# Substitutions in a minibinder against a bacterial DUF6036 protein

The surface this binder covers, on a bacterial DUF6036 domain-containing protein, combines an exposed β-strand edge with neighboring helices and loops. It offers a hydrophobic patch along with several acidic side chains.

Target sequence: MRTRNPSLPADFVDLLAAFADADVRYLVVGGYAVGFHDRPRTTKDLDLFLDADRENMRRACDALRMFGVPESIVVDLDAATPEEIVWLGVPPLRVDFLQSMKGASFGDAWERRVVAEWEGVSVNIVSLDDLIEAKRAAGRPQDLVDMQNLERARLLRGG

Starting minibinder, 64 residues: MRYYDVDVDDPAEVARARALLEELAARGWRVWQGRSPRSPPIFWARPPGAPPNDWRELFVFRRR

A model of the two together, with the target as the first chain:
């Protein structure tokens, strides 16, 4: 069983703690989720798939305000369409806020989520199955490599 | 909590903003950038060792 992802920057841990404190619904997807399910890897982007439900977005925006994010960024996140990406970070590292994921609605993915502890913070991570489907649907060369590695990890778990 | 507007078309203003970012980074400040499709890039920073919410507003890059 994989135990943790030790590469997460402290500022990102603090952001995830702020979301946990505010009961914000999000799922870690992308490279950090691949590292969790397969094997640790270096990645610069923390991809957070947010529940677009209006109450959840209010909680997320309020948490970001308390975290110190400038109001213009918070307003833009609140108004963002599913095609728009708002991000923030400490270059070259960044956090992307996404409102969609290929292959699953937020609600279905949320019910299947894995809860892990990273640096003392409880985090919500997309399931192995949903991550495999998202990579298959995305279909870029690295996505297909990730998909194959994740499928192997699933087989080895005996599932 | 006011951001300084940096005129993207004024090279001296841009150079001063970049020098500040480099100086703060060299002193251990955590310099954050925010981007969205709807707003100009904005920068803010936290002193080394400061609590997570102790952010100082720096500037926004804006065309005048």
């Amino acid at each position: 069983m994989r135990t943790r992802n030790p590469s997460l920057p402290a500022d990102f841990v603090d952001l995830l703690a702020a979301f946990a404190d505010a009961d914000v619904r999000y799922l870690v997807v992308g490279g950090y989720a691949v590292g969790f399910h397969d094997r640790p890897r270096t990645t610069k982007d923390l991809d957070l798939f947010l529940d677009a439900d209006r109450e959840n977005m209010r909680r997320a925006c309020d948490a970001l305000r308390m975290f110190g994010v400038p109001e213009s960024i918070v307003v833009d996140l609140d108004a963002a369409t599913p095609e728009e990406i708002v991000w923030l970070g400490v270059p070259p590292l960044r956090v992307d806020f996404l409102q969609s994921m290929k292959g699953a609605s937020f609600g279905d993915a949320w019910e299947r989520r894995v809860v892990a502890e990273w640096e003392g913070v409880s985090v919500n991570i997309v399931s192995l199955d949903d991550l495999i489907e998202a990579k298959r649907a995305a279909g870029r060369p690295q996505d297909l490599v990730d998909m194959q590695n994740l499928e192997r990890a699933r087989l080895l778990r005996g599932g | 909590m006011r951001y300084y507007d940096v005129d993207v078309d004024d090279p001296a203003e841009v150079a001063r903003a970049r020098a500040l970012l480099e100086e703060l980074a060299a002193r251990g400040w955590r310099v954050w950038q925010g981007r969205s499709p709807r707003s100009p890039p904005i920068f803010w920073a936290r002193p080394p060792g400061a609590p997570p919410n102790d952010w100082r507003e720096l500037f926004v890059f804006r065309r005048r």

The binder's second strand pairs with the target's strand edge, making backbone hydrogen bonds from Gln33 to target Gly89 and from Arg35 to target Trp87. The loop that follows reaches target Asp76 and Glu84, while the third strand lies against target Pro70 and Ile73.

All structures and binding effects described here come from a prediction model, not from experiments. Each variant makes substitutions in the baseline, the best binder so far, and is compared with it.

## Trp32→Phe and Gly34→Thr

Predicted affinity decreases, and the model cannot place the binder reliably. Binder Trp32 spreads across target Asp11, Phe12, Phe67 and Leu88 through Val90, while Gly34 grazes target Ile73, Trp87 and Leu88. Phenylalanine may cover too little of this surface, or branched threonine may crowd the strand pairing.

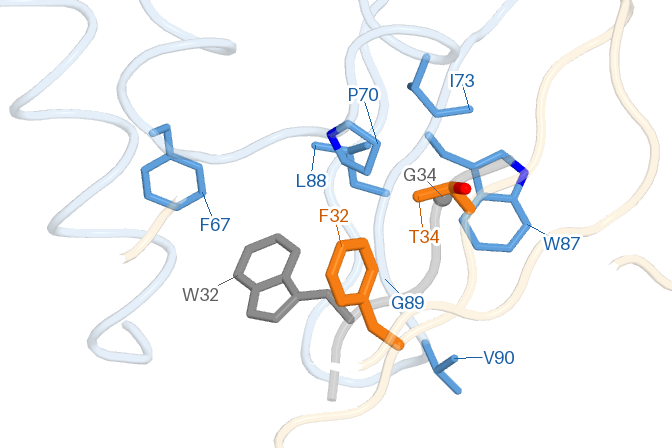
Trp32→Phe and Gly34→Thr, with old side chains in gray, new ones in orange, and target residues including Phe67, Ile73 and Leu88 in blue. Throughout, dashed lines are the polar contacts of just the one model drawn; the text follows the consensus of the predictions, so the two can differ.

## Arg30→His and Gln33→Glu

This pair is predicted to boost binding greatly and becomes the baseline. Binder Arg30 forms a salt bridge with target Asp11, whereas histidine hydrogen-bonds to that residue and rests against it. Glu33 keeps glutamine's contacts with target Trp87, Gly89 and Pro91. A compact ring may fit more snugly than flexible arginine, but these modest changes do not readily explain so large a gain, and either substitution could be responsible.

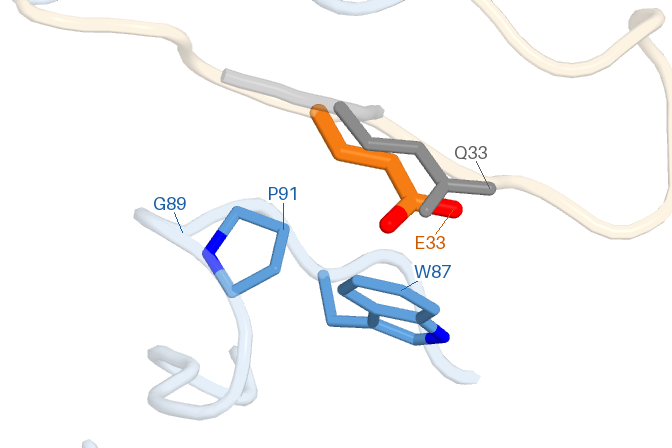
Gln33→Glu beside target Trp87, Gly89 and Pro91.

## Arg38→Ala and Pro52→Ala

The variant is predicted to bind far worse, with no dependable docking. In the baseline, Arg38 forms a salt bridge with target Glu84, hydrogen-bonds to the backbone of target Ala79 and lies along target Asp76. Alanine has neither that charge nor that reach. Replacing Pro52, which rests on target Phe67, may also loosen its loop.

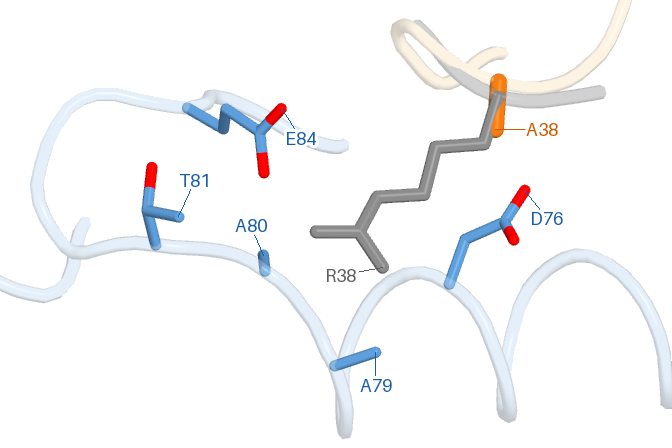
Arg38→Ala with target Asp76, Ala79 and Glu84.

## Glu33→Leu and Ser36→Ile

Predicted affinity decreases sharply, and the binder's position becomes uncertain. Its Ser36 sits against target Asp76 and Val86, hydrogen-bonding to the aspartate. Isoleucine removes the hydroxyl and would put hydrocarbon beside a charge. Leu33 could in principle keep the backbone bond to target Gly89, but its share of the loss is unknown.

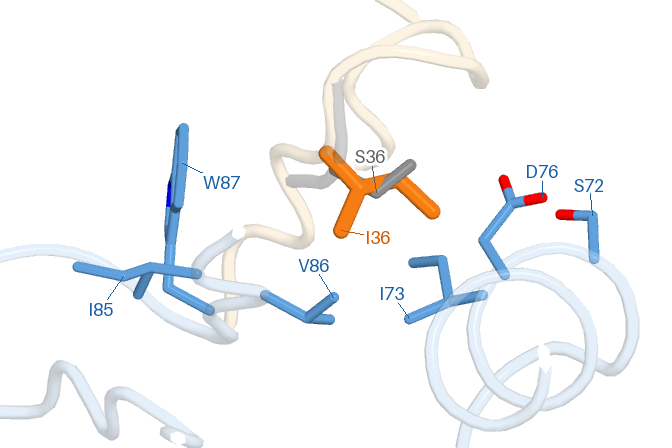
Ser36→Ile among target Ile73, Asp76 and Val86.

## Gly34→Phe and Ser39→Glu

Together these are predicted to diminish binding severely, and no trustworthy complex emerges. A phenyl ring probably needs more room than binder position 34 has beside target Ile73 and Leu88. Meanwhile, glutamate replaces Ser39, a hydrogen-bond partner of target Asp76, with a negative charge likely to repel it.

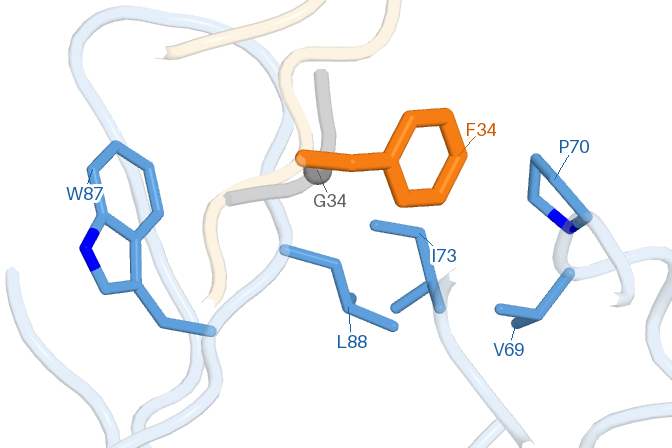
Gly34→Phe near target Pro70, Ile73, Trp87 and Leu88.

## Ser36→Leu and Pro52→Gln

The result is a large decrease in predicted affinity, with the binding arrangement unresolved. Leucine cannot reproduce serine's hydrogen bond to target Asp76 and may be too bulky there. Glutamine also removes the proline ring that meets target Phe67, so the loss could arise in either binder loop.

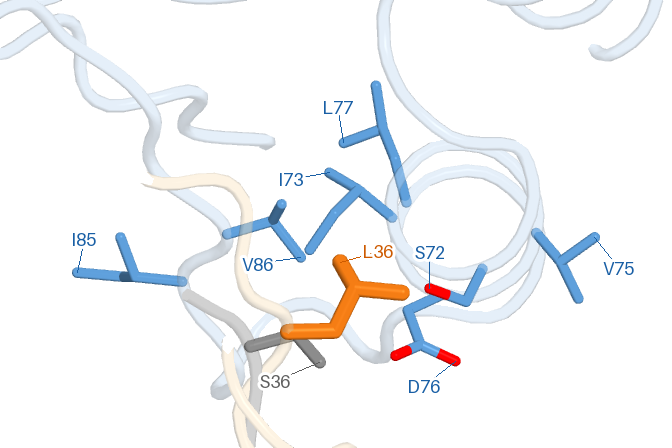
Ser36→Leu, overlaid on the baseline's pose, near target Ile73, Asp76 and Val86.

## Trp32→His and Arg35→Val

This variant is predicted to bind worse. His32 gains a hydrogen bond to target Asp11 but gives up tryptophan's contacts with target Phe67, Leu88 and Val90. Val35 preserves both the backbone bond and the packing with target Trp87. Lost hydrophobic coverage at position 32 is therefore the likelier cause, even though binder Trp44 picks up contacts with target Phe67 and Gly68.

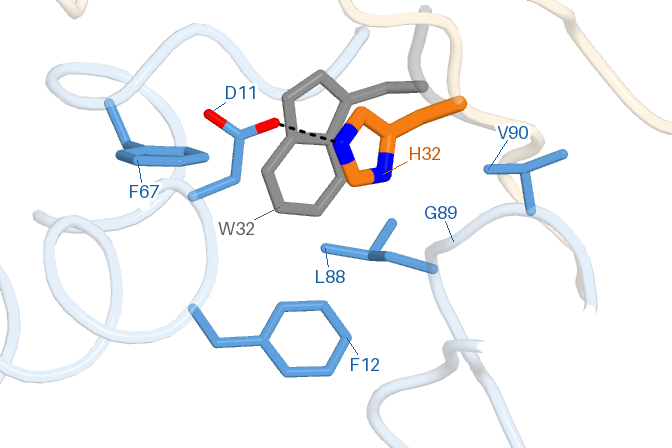
Trp32→His with target Asp11, Phe12, Phe67, Leu88 and Val90.

## His30→Arg and Pro37→Arg

Here predicted affinity decreases steeply. Arg30 restores the original salt bridge to target Asp11 in place of histidine's hydrogen bond and packing, and Arg37 touches target Glu84 as proline does. The contacts alone do not explain the size of the drop. Histidine's fit may matter, as may proline's ability to hold the binder loop in shape.

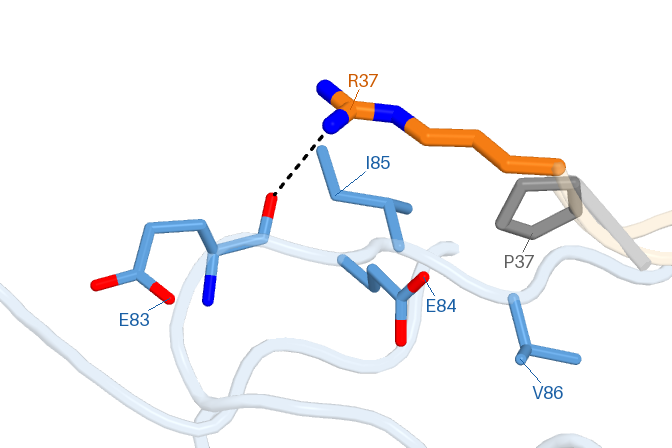
Pro37→Arg alongside target Glu83, Glu84, Ile85 and Val86.

## Glu33→Ala and Arg38→Ile

Much weaker binding is predicted, and the model settles on no reliable placement. Isoleucine supplies hydrophobic bulk but cannot replace arginine's polar links to target Ala79 and Glu84. Alanine also shortens the side chain lying against target Trp87 and Pro91, which may add to the cost.

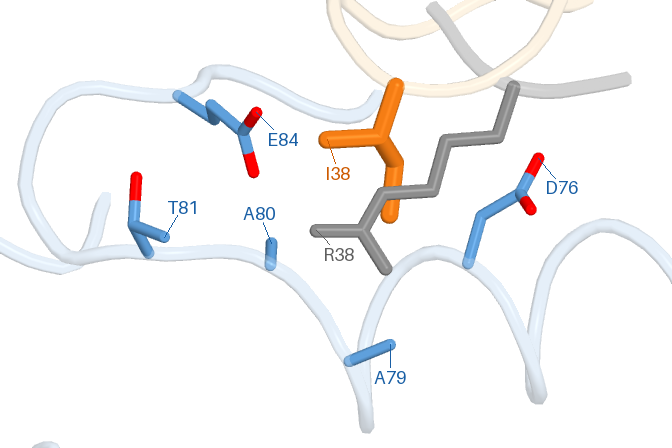
Arg38→Ile near target Asp76, Ala79 and Glu84.

## Glu33→Lys and Ser36→Lys

The two lysines are predicted to diminish binding greatly, leaving the interface too uncertain to read. Lysine might seem a natural partner for target Asp76, yet its long chain may not fit where serine makes a close hydrogen bond. The charge reversal at binder position 33 is another possible cause.

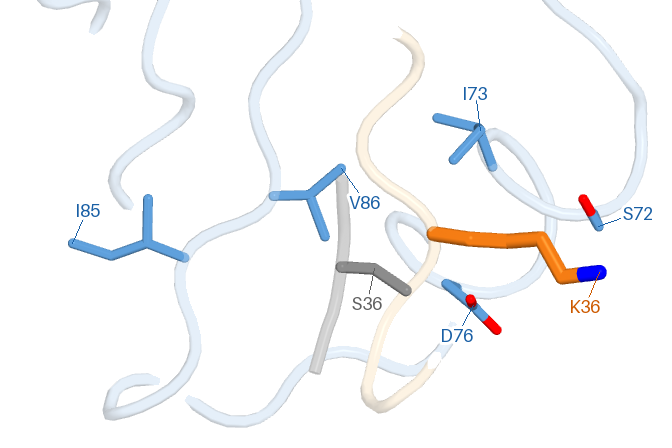
Ser36→Lys, superimposed on the baseline's pose, beside target Ile73, Asp76 and Val86.

## Arg35→Gly and Asn53→Gly

Predicted affinity is essentially unchanged, so the baseline stays. Gly35 loses arginine's packing against target Trp87 but keeps the backbone hydrogen bond, which needs no side chain. Binder position 53 only skims target Met66, Phe67 and Gly68 before and after. This suggests that position 35 contributes mainly through its backbone.

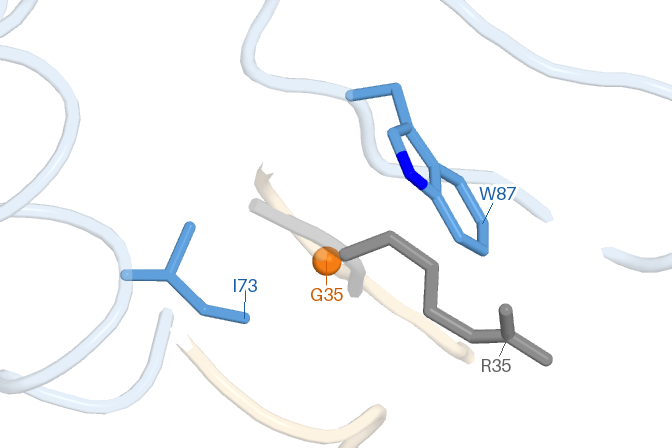
Arg35→Gly with target Ile73 and Trp87.

## His30→Arg and Ile42→Ala

With these substitutions, predicted affinity decreases. Ala42 still reaches target Pro70 but loses isoleucine's contact with target Ile73. Arg30 again pairs with target Asp11, while binder Arg46 switches from that residue to target Asp14, and binder Trp32 loses touch with target Phe12. Thinner hydrophobic packing and this rearrangement could both contribute.

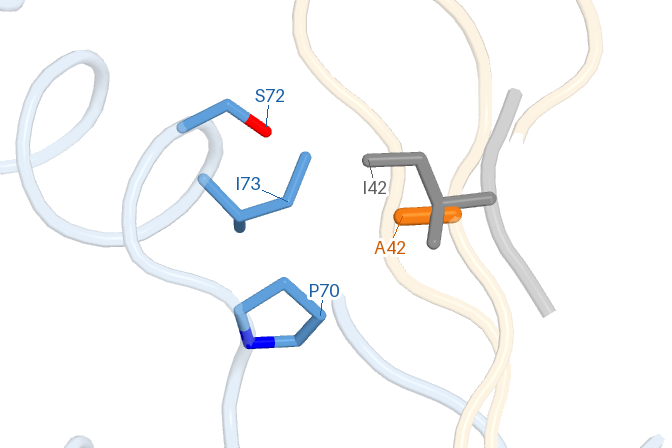
Ile42→Ala near target Pro70, Ser72 and Ile73.

## Arg35→Glu and Ile42→Thr

The binder is predicted to bind much worse, and its docking is no longer well defined. Threonine puts a smaller, more polar side chain where isoleucine meets target Pro70 and Ile73. Since glycine appears tolerated at binder position 35, any harm from glutamate may reflect added negative charge near an acidic surface more than the loss of arginine.

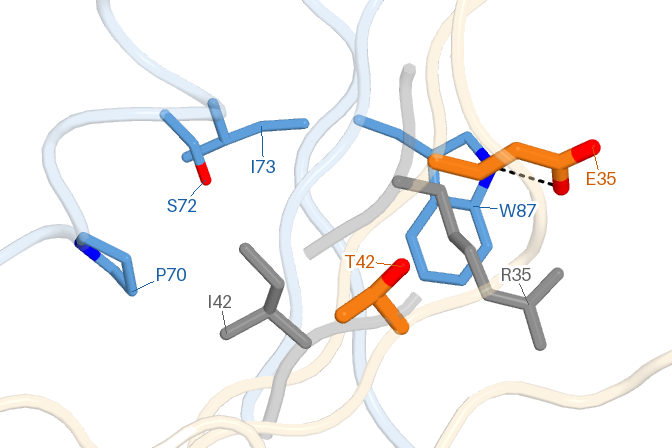
Arg35→Glu and Ile42→Thr with target Pro70, Ile73 and Trp87.

## Ser36→Glu and Arg38→Trp

A large decrease in predicted affinity follows, without a credible bound structure. Glu36 would set a carboxylate beside target Asp76, and Trp38 cannot form arginine's salt bridge with target Glu84. Both probably make the binder loop a poorer match for these acidic residues.

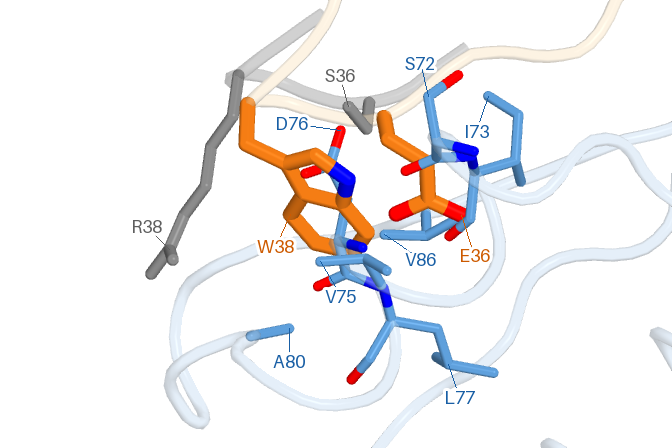
Ser36→Glu and Arg38→Trp, placed on the baseline's pose, near target Asp76, Ala80 and Val86.

## Leu20→Glu and Trp55→Tyr

Predicted affinity increases, and both substitutions join the baseline. Tyr55 stays against target Gly68, although tryptophan's hydrogen bond to that residue's backbone disappears. Position 20, in the binder's helix, makes no consistent target contact with either side chain. The contacts do not explain the gain, which might instead involve the binder's own fold or surface.

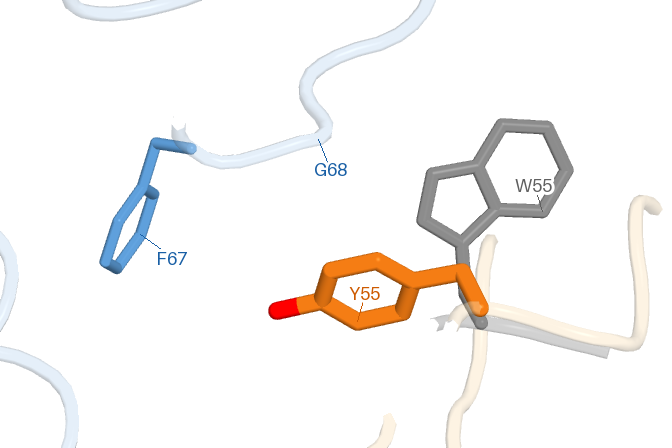
Trp55→Tyr beside target Phe67 and Gly68.

## Gly34→Ala and Trp44→Tyr

This combination is predicted to bind better and is carried forward. Ala34 rests against target Ile73, which glycine only brushes. A methyl group may fill a space too tight for threonine or phenylalanine while steadying the strand. Tyr44 keeps tryptophan's contacts with target Val69 and Pro70 but loses target Leu88. Binder Glu33 and Ser36 also draw away from target Pro91 and Val86, respectively. Neither substitution can be credited alone.

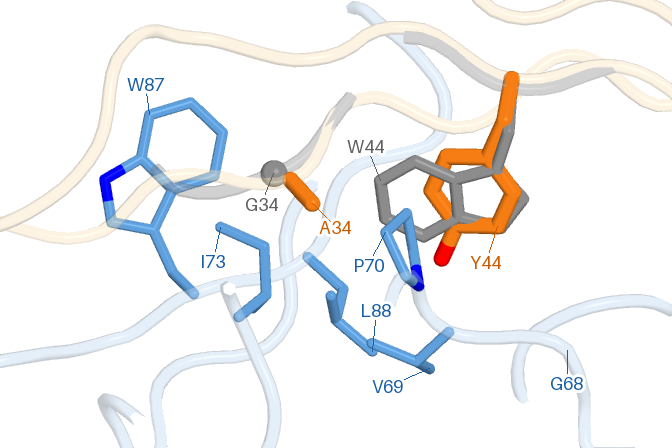
Gly34→Ala and Trp44→Tyr among target Val69, Pro70, Ile73 and Leu88.

## Pro37→Ala and Asn53→Asp

These substitutions are predicted to diminish binding sharply. Proline sits against target Glu84, which alanine scarcely reaches, and the binder loop may become more flexible. Asp53, like asparagine, makes only glancing contact around target Met66 through Gly68, though it adds a charge. Losing proline is a plausible cause, but such small contact changes leave the size of the effect unexplained.

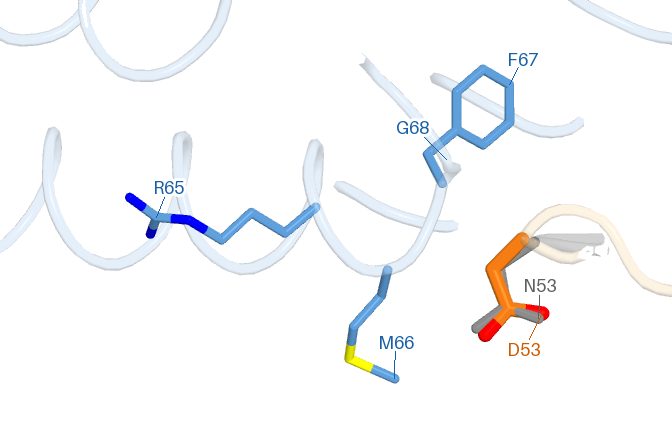
Asn53→Asp near target Arg65, Met66, Phe67 and Gly68.

## The resulting design

The best design carries Arg30→His, Gln33→Glu, Leu20→Glu, Trp55→Tyr, Gly34→Ala and Trp44→Tyr. It is predicted to bind far better than the starting minibinder, and its interface is modelled with confidence.

Final sequence: MRYYDVDVDDPAEVARARAELEELAARGWHVWEARSPRSPPIFYARPPGAPPNDYRELFVFRRR

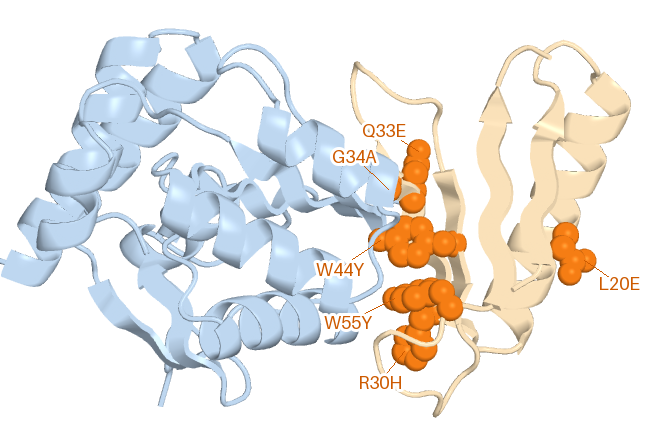
The final complex, with the target in pale blue, the binder in pale orange and side chains that differ from the start as orange spheres.

## What this target wants from a binder

Because substitutions come in pairs, preferences at single positions are inferences. The predictions favor a binder strand whose backbone at positions 33 and 35 pairs with target Gly89 and Trp87. Along it, they favor histidine at 30 against target Asp11, a broad tryptophan ring at 32 over the hydrophobic patch, glutamate at 33, and a small alanine at 34 facing target Ile73. The side chain at 35 appears dispensable, though the variant with glutamate there fares poorly.

In the following loop, they favor small hydrogen-bonding serines at 36 and 39 for target Asp76, proline at 37, and arginine at 38 reaching target Ala79 and Glu84. Beyond it, binder Ile42 and Tyr44 give hydrophobic cover to target Val69, Pro70 and Ile73, Arg46 forms a salt bridge with target Asp11, and Tyr55 rests on target Gly68.

The predictions argue against smaller rings at binder position 32, branched or bulky residues at 34, and smaller or polar ones at 42. They also disfavor returning arginine to 30, despite its salt bridge. The most consistent warning concerns the loop from Ser36 to Ser39: every variant that alters it is predicted to bind far worse.